The target was a glycosyltransferase subfamily 4-like N-terminal domain-containing protein from Alphaproteobacteria: MKKYKLLYFVSEDEYFLSHKIFQAKDALKNKFDVMIICNFTKYEKRIRSKGFKTQNINFNRKSINPINNITCLIRLLKIIHTFKPNIIQCFALKPILITTIALS

The starting binder was this nanobody: QVQLQESGGGLVQPGGSLRLSCSASGSDFIISLMGWYRQALGKQRELVANIFKDGDTDYIDSVKGRFTISRDNAKNMVYLQMNSLKPEDTAVYFCNAYAWRDDPYSVREDYWGQGTQVTVSS

Predicted starting complex, target first:
Amino acid sequence: MKKYKLLYFVSEDEYFLSHKIFQAKDALKNKFDVMIICNFTKYEKRIRSKGFKTQNINFNRKSINPINNITCLIRLLKIIHTFKPNIIQCFALKPILITTIALS
Amino acid sequence: QVQLQESGGGLVQPGGSLRLSCSASGSDFIISLMGWYRQALGKQRELVANIFKDGDTDYIDSVKGRFTISRDNAKNMVYLQMNSLKPEDTAVYFCNAYAWRDDPYSVREDYWGQGTQVTVSS
């Protein structure tokens, strides 16, 4: 049976642990394959220990630098091509915008 | 590849107790979610309980308060303490591991033990 793949794109690893961890655990219980992408600063090992795949994306929430956004978009396209998620959940404005462009 | 071996099944009277054990072996895999499923004669395999590597647990309603899942990560063991057993709990119990290679692009897979019979006499 095909496994559904769920990608979480969050701006901060702390936000995932505090706000999305229970939804993501429910997905694992239903045999989804779950990956978290963000610019991990503190909690990547802790998130992996809970059963999640992780990929770092060099995302600067405060930067308006277009080169960082283009680099982030290229990285996201590579992750999408390789992981092939069925569902992408984005949290915060900048992940939503980058993901919307990546999927257009 | 993950290999699972269950033990602890048997015949018990109603109201009795059994403790199931499952050992997990294998290298290069991350086993993040383990659980117990059961299959009664003529029925589909159903979840009984899950436990995450961090110790967080989940149970189906019919076993809450009677069954306790626990995990020893150092020994790669998972246990199911079954108390106040009922004839309806009669089934083959399967250990399950939901695991992946330490490569975020690898496919997660279910691994199953051979099963252990639990019979609660009527």

Every gain, loss and tie described here, like every structure, was computed rather than measured.

The first mutant had glutamate in place of the binder's Asp54, in CDR2, counting sequentially along the chain. Predicted binding was far weaker. The aspartate had formed salt bridges with the target's Lys25 and Lys50, whereas the mutant could not be placed reliably on the target. Since glutamate keeps the charge, its extra length may have been the trouble, though there were no new contacts to confirm that.

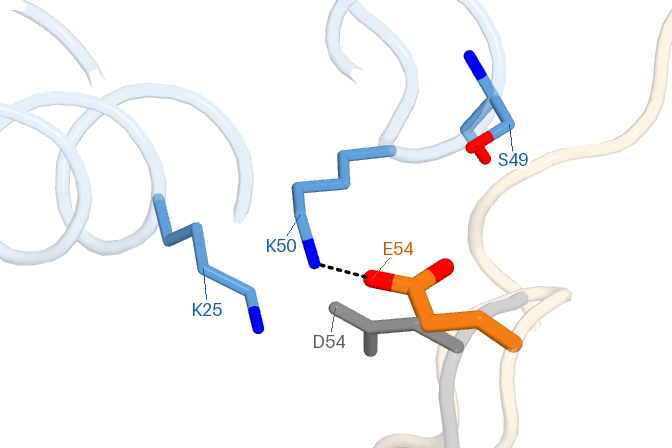
Glutamate (orange) in place of Asp54 (gray), with target residues Lys25, Ser49 and Lys50 in blue. Throughout, dashed lines are the polar contacts of just the one model drawn; only those that persist from model to model count as bonds in the text.

Next came alanine in place of Arg108, in CDR3. This was a far better predicted binder, and it became the running best. The arginine had made a salt bridge to the target's Asp33 and hydrogen bonds to the backbone of Val34 and Gly51, but it also lay against the target's positively charged Lys53. Alanine still touched Asp33 and used its own backbone to hydrogen-bond with target Lys3 and Asp33, while the binder's Tyr98 gained contact with target Leu28. Relief from charge repulsion or crowding plausibly outweighed the lost bonds.

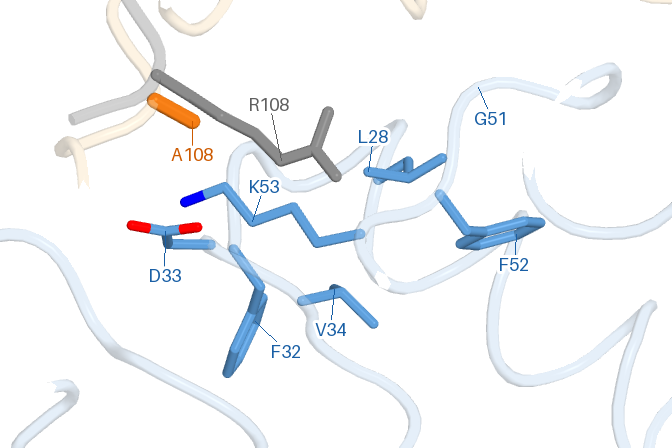
Alanine in place of Arg108, near target Asp33, Val34, Gly51 and Lys53.

On that background, phenylalanine in place of Tyr105, also in CDR3, left predicted binding about the same and was not kept. Tyrosine had rested against the target's Met35, Gln55, Thr82 and Phe83. Phenylalanine held those contacts and reached Ile79 too, suggesting that this largely nonpolar patch had little need for the hydroxyl.

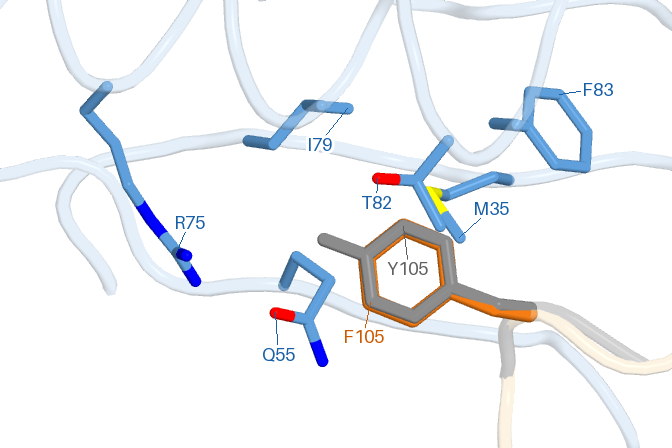
Phenylalanine in place of Tyr105, with target Met35, Gln55, Ile79, Thr82 and Phe83.

Glutamine in place of Trp100, in CDR3, was strongly disfavored by the calculation. The tryptophan had lain against the target's Lys53, and without it no dependable arrangement of the complex emerged. A broad ring can cover the hydrocarbon stem of a lysine, something a flexible, polar glutamine probably did poorly. Tryptophan stayed.

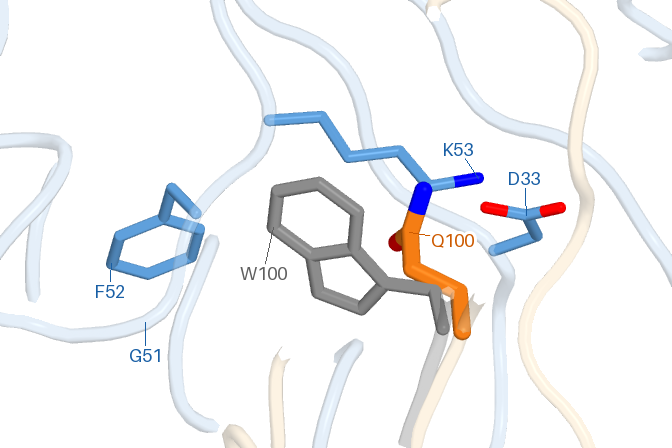
Glutamine in place of Trp100, overlaid on the earlier design's pose, with target Gly51, Phe52 and Lys53.

Threonine in place of Tyr105 was predicted to impair binding, and it was dropped. Where the ring had spanned the target's Met35, Gln55, Thr82 and Phe83, threonine found no lasting contact. The binder's neighboring Pro104 also lost its packing and backbone hydrogen bond with target Lys53, so the ring may have helped hold this stretch of CDR3 in position.

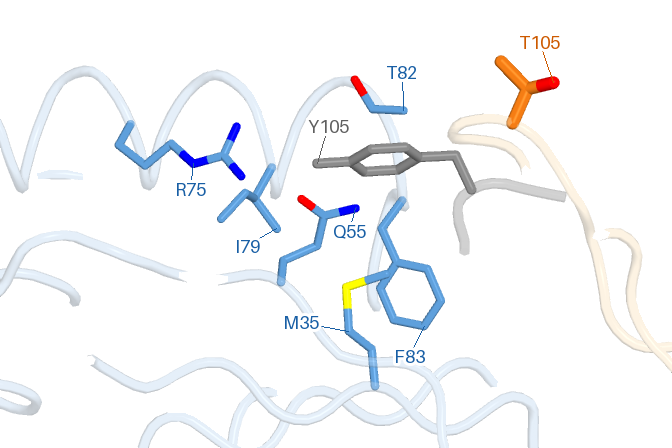
Threonine in place of Tyr105, shown with target Met35, Gln55, Thr82 and Phe83.

The next mutant combined asparagine in place of Ser32, in CDR1, with serine in place of Asn50 and phenylalanine in place of Asp56, both in CDR2. It was a poorer predicted binder, and none of the three went forward. Asn32 kept the contact with target Gly51 and added a hydrogen bond to its backbone. Position 50 only grazed target Lys29, before and after. Phe56 traded a salt bridge with target Lys25 for packing against Lys25 and Phe22, and the binder's Leu33 gained contact with target Lys29. The lost salt bridge was a possible cost, but no single substitution could be blamed.

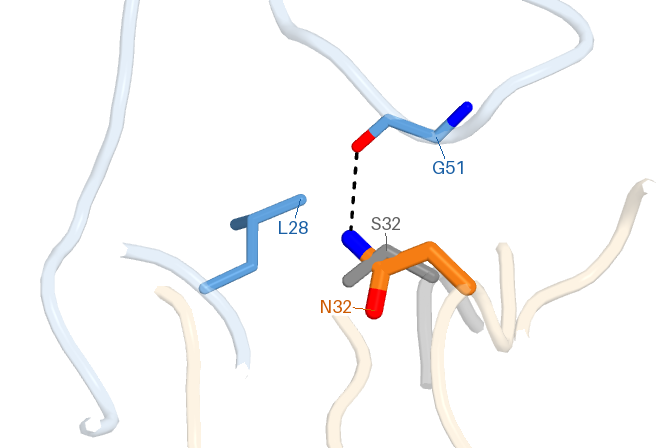
Asparagine in place of Ser32, beside target Leu28 and Gly51.

With isoleucine in place of Tyr105, predicted binding was weaker, and the running best stood. Of the tyrosine's partners on the target, isoleucine retained only Thr82, and the binder's Pro104 again let go of target Lys53. Being hydrophobic was apparently not enough, perhaps because a short, branched side chain lacks the reach and flat face of a ring.

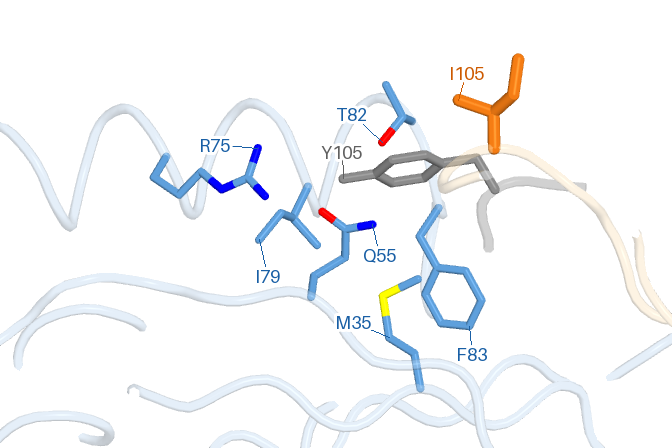
Isoleucine in place of Tyr105, with target Met35, Gln55, Thr82 and Phe83.

Tryptophan in place of Ser32 was predicted to destabilize the complex and was set aside. Serine had touched only the target's Gly51, while tryptophan spread across Arg48, Ser49, Lys50 and Gly51, and the binder's Trp100 reached Gly51 too. Elsewhere in the binder, however, Asp54 lost its packing against target Lys50, Tyr98 its contact with target Leu28, and Pro104 its hydrogen bond to target Lys53. The bulky ring seemed to win its contacts by unsettling others.

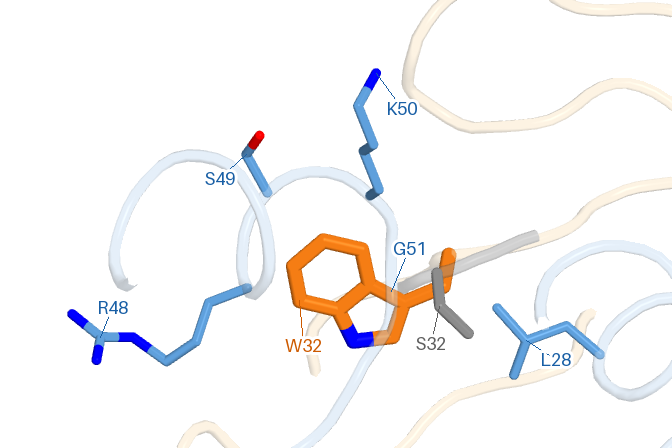
Tryptophan in place of Ser32, alongside target Arg48, Ser49, Lys50 and Gly51.

Tyrosine in place of Asp56 made little difference to predicted binding, so aspartate remained. The salt bridge to target Lys25 gave way to packing against Lys25 and Phe22, and the binder's Phe52 lost touch with target Lys29. This looked like an even trade. It also cast doubt on the lost salt bridge as the sole explanation for the earlier triple mutant.

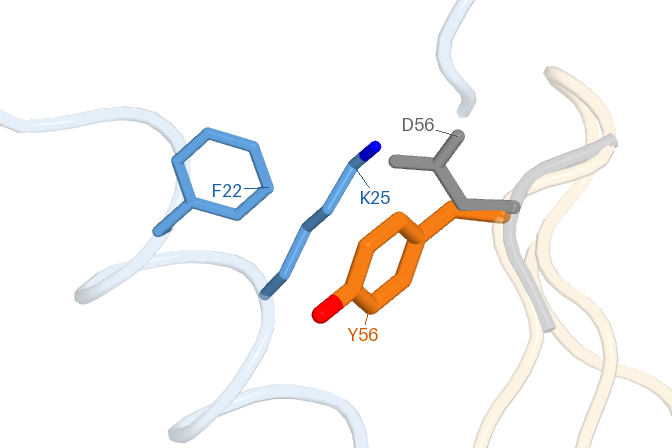
Tyrosine in place of Asp56, next to target Phe22 and Lys25.

The calculation disfavored aspartate in place of Tyr105, and it was not adopted. Aspartate merely brushed target Thr82, giving up the rest of the ring's contacts, and the binder's Pro104 once more lost its hold on target Lys53. The binder's Ser32 and Trp100 gained hydrogen bonds to the backbone of target Gly51, and Ser32 reached target Leu28, but these evidently did not compensate. A small, charged group was probably a poor match for the patch around target Met35 and Phe83.

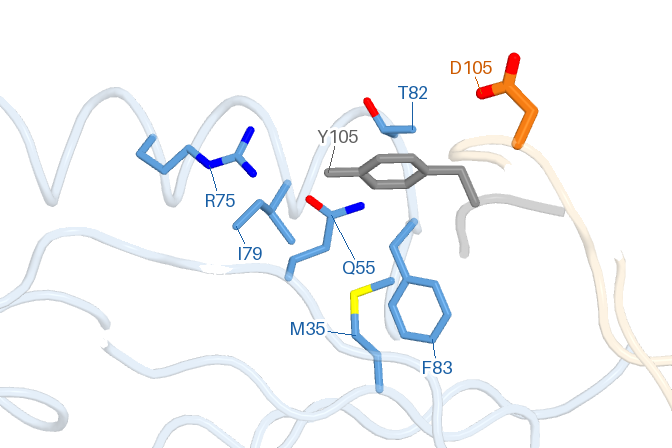
Aspartate in place of Tyr105, shown with target Met35, Gln55, Thr82 and Phe83.

Phenylalanine in place of Trp100 gave a comparable predicted binder, leaving the running best unchanged. The smaller ring lay against target Lys53 as tryptophan had, while the binder's Ser32 picked up contact with target Leu28 and a hydrogen bond to the Gly51 backbone. Set beside the glutamine result, this suggested that an aromatic face mattered more here than tryptophan's particular shape.

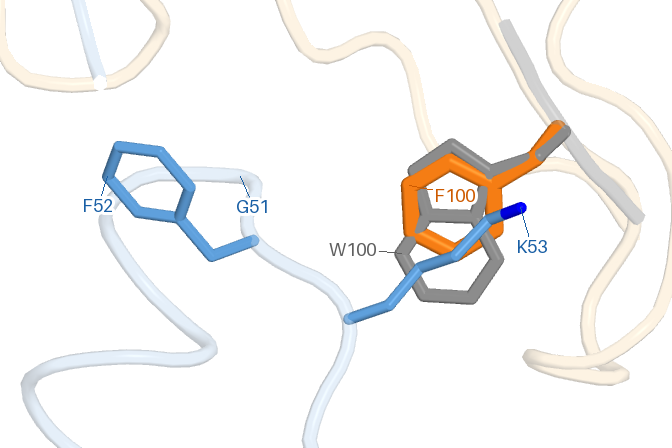
Phenylalanine in place of Trp100, near target Gly51, Phe52 and Lys53.

Asparagine in place of Tyr98, in CDR3, weakened predicted binding and was discarded. Tyrosine had nestled against the target's Leu28, Lys31 and Phe32, hydrogen-bonding to the backbone of Lys31 and Phe32. Asparagine made only glancing contact with target Lys3 and Leu28. Farther along the binder's loop, Pro104 came away from target Lys53 and Tyr105 from target Met35. New contacts from the binder's Leu33 to target Leu28, and from its Tyr37 to target Lys31, did not make up for what appeared to be a lost anchor.

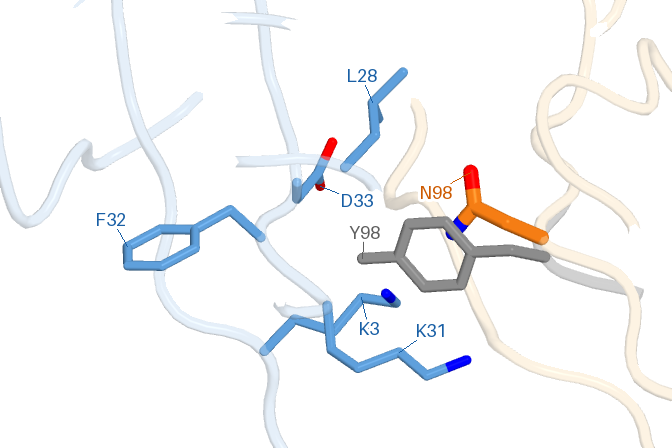
Asparagine in place of Tyr98, among target Lys3, Leu28, Lys31 and Phe32.

Glutamate in place of Asp56 was essentially neutral in the calculation and was not carried forward. Either acid formed the salt bridge with target Lys25. The same lengthening had been very costly at binder position 54, so position 56 presumably had more room to adjust.

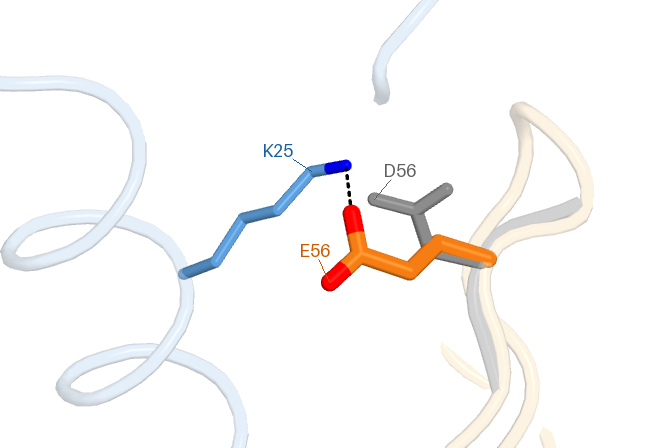
Glutamate in place of Asp56, beside target Lys25.

Predicted binding hardly moved with threonine in place of Ser32, and serine was retained. Threonine kept the contact with target Gly51, hydrogen-bonded to its backbone and reached target Leu28, while the binder's Tyr98 lost its own contact with Leu28. Gain and loss may simply have cancelled.

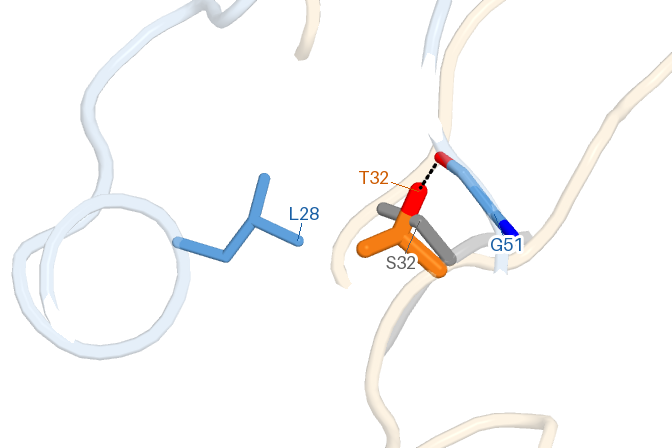
Threonine in place of Ser32, with target Leu28 and Gly51.

Leucine in place of the binder's Lys53, in CDR2, was predicted to improve binding, and it joined Ala108 in the running best. The lysine had leaned on target Lys50, another positive residue. Leucine covered the target's Ser49, Lys50 and Gly51, and the binder's Ser32 gained a hydrogen bond to the Gly51 backbone. Broader packing and the removal of a positive charge from a lysine-rich surface were both plausible reasons.

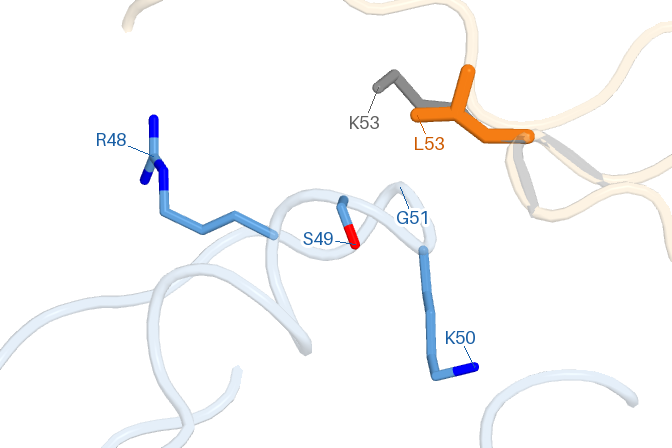
Leucine in place of the binder's Lys53, alongside target Ser49, Lys50 and Gly51.

Onto that design went valine in place of the binder's Phe52, phenylalanine in place of Tyr105 and glutamine in place of Ala108. Together they were predicted to stabilize the complex, and all three were kept. In CDR2, Val52 touched target Lys29 but gave up Lys25 and Leu28. Phe105 added target Ile79 to the ring's packing while losing a hydrogen bond to Gln55, and Gln108 preserved alanine's packing and backbone hydrogen bond with target Asp33. Elsewhere, the binder's Leu33 settled against target Lys29 and Lys31, and its Asp56 against Lys25, while its Trp100 and Asp110 lost packing with target Phe52 and Lys31, respectively. Phe105 alone had been neutral on an earlier background, and these mixed changes did not reveal where the gain arose.

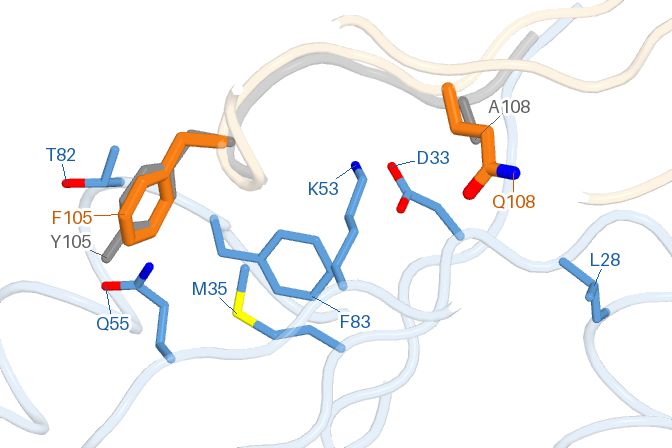
Phenylalanine in place of Tyr105 and glutamine in place of Ala108, with target Asp33, Met35, Gln55, Thr82 and Phe83.

That mutant, carrying Val52, Leu53, Phe105 and Gln108, was the best overall and a far better predicted binder than the starting nanobody: QVQLQESGGGLVQPGGSLRLSCSASGSDFIISLMGWYRQALGKQRELVANIVLDGDTDYIDSVKGRFTISRDNAKNMVYLQMNSLKPEDTAVYFCNAYAWRDDPFSVQEDYWGQGTQVTVSS

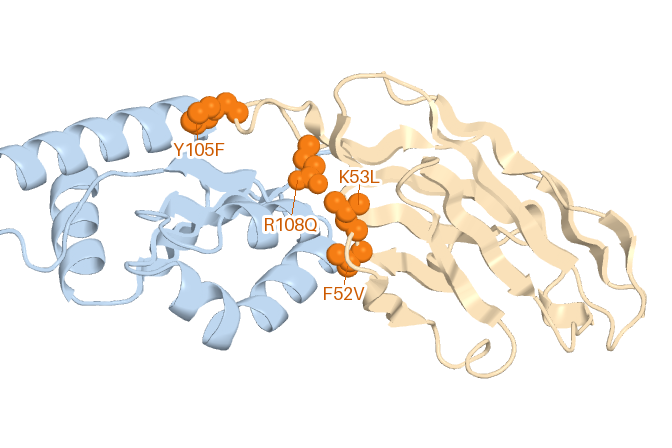
The whole final complex, with the target pale blue, the binder pale orange and the side chains that differ from the start as orange spheres.

So what did this target want from a binder? In CDR3, the predictions favored aromatic side chains: tyrosine at 98 against target Leu28, Lys31 and Phe32, tryptophan or phenylalanine at 100 against target Lys53, and tyrosine or phenylalanine at 105 on the patch around target Met35 and Phe83. The binder's Pro104, Ser106 and Gln108 added hydrogen bonds through their backbones. Acids met the target's lysines, with aspartate much preferred to glutamate at binder position 54, whereas position 56 accepted either acid or tyrosine. The binder's Asp58 and Asp110 also formed salt bridges, though neither was varied.

The predictions also favored uncharged residues where the binder had faced like charges, with leucine at 53 and alanine or glutamine at 108, and a small serine or threonine at 32. They argued against putting positive side chains beside the target's lysines, crowding position 32, or exchanging the CDR3 rings for smaller, nonaromatic residues.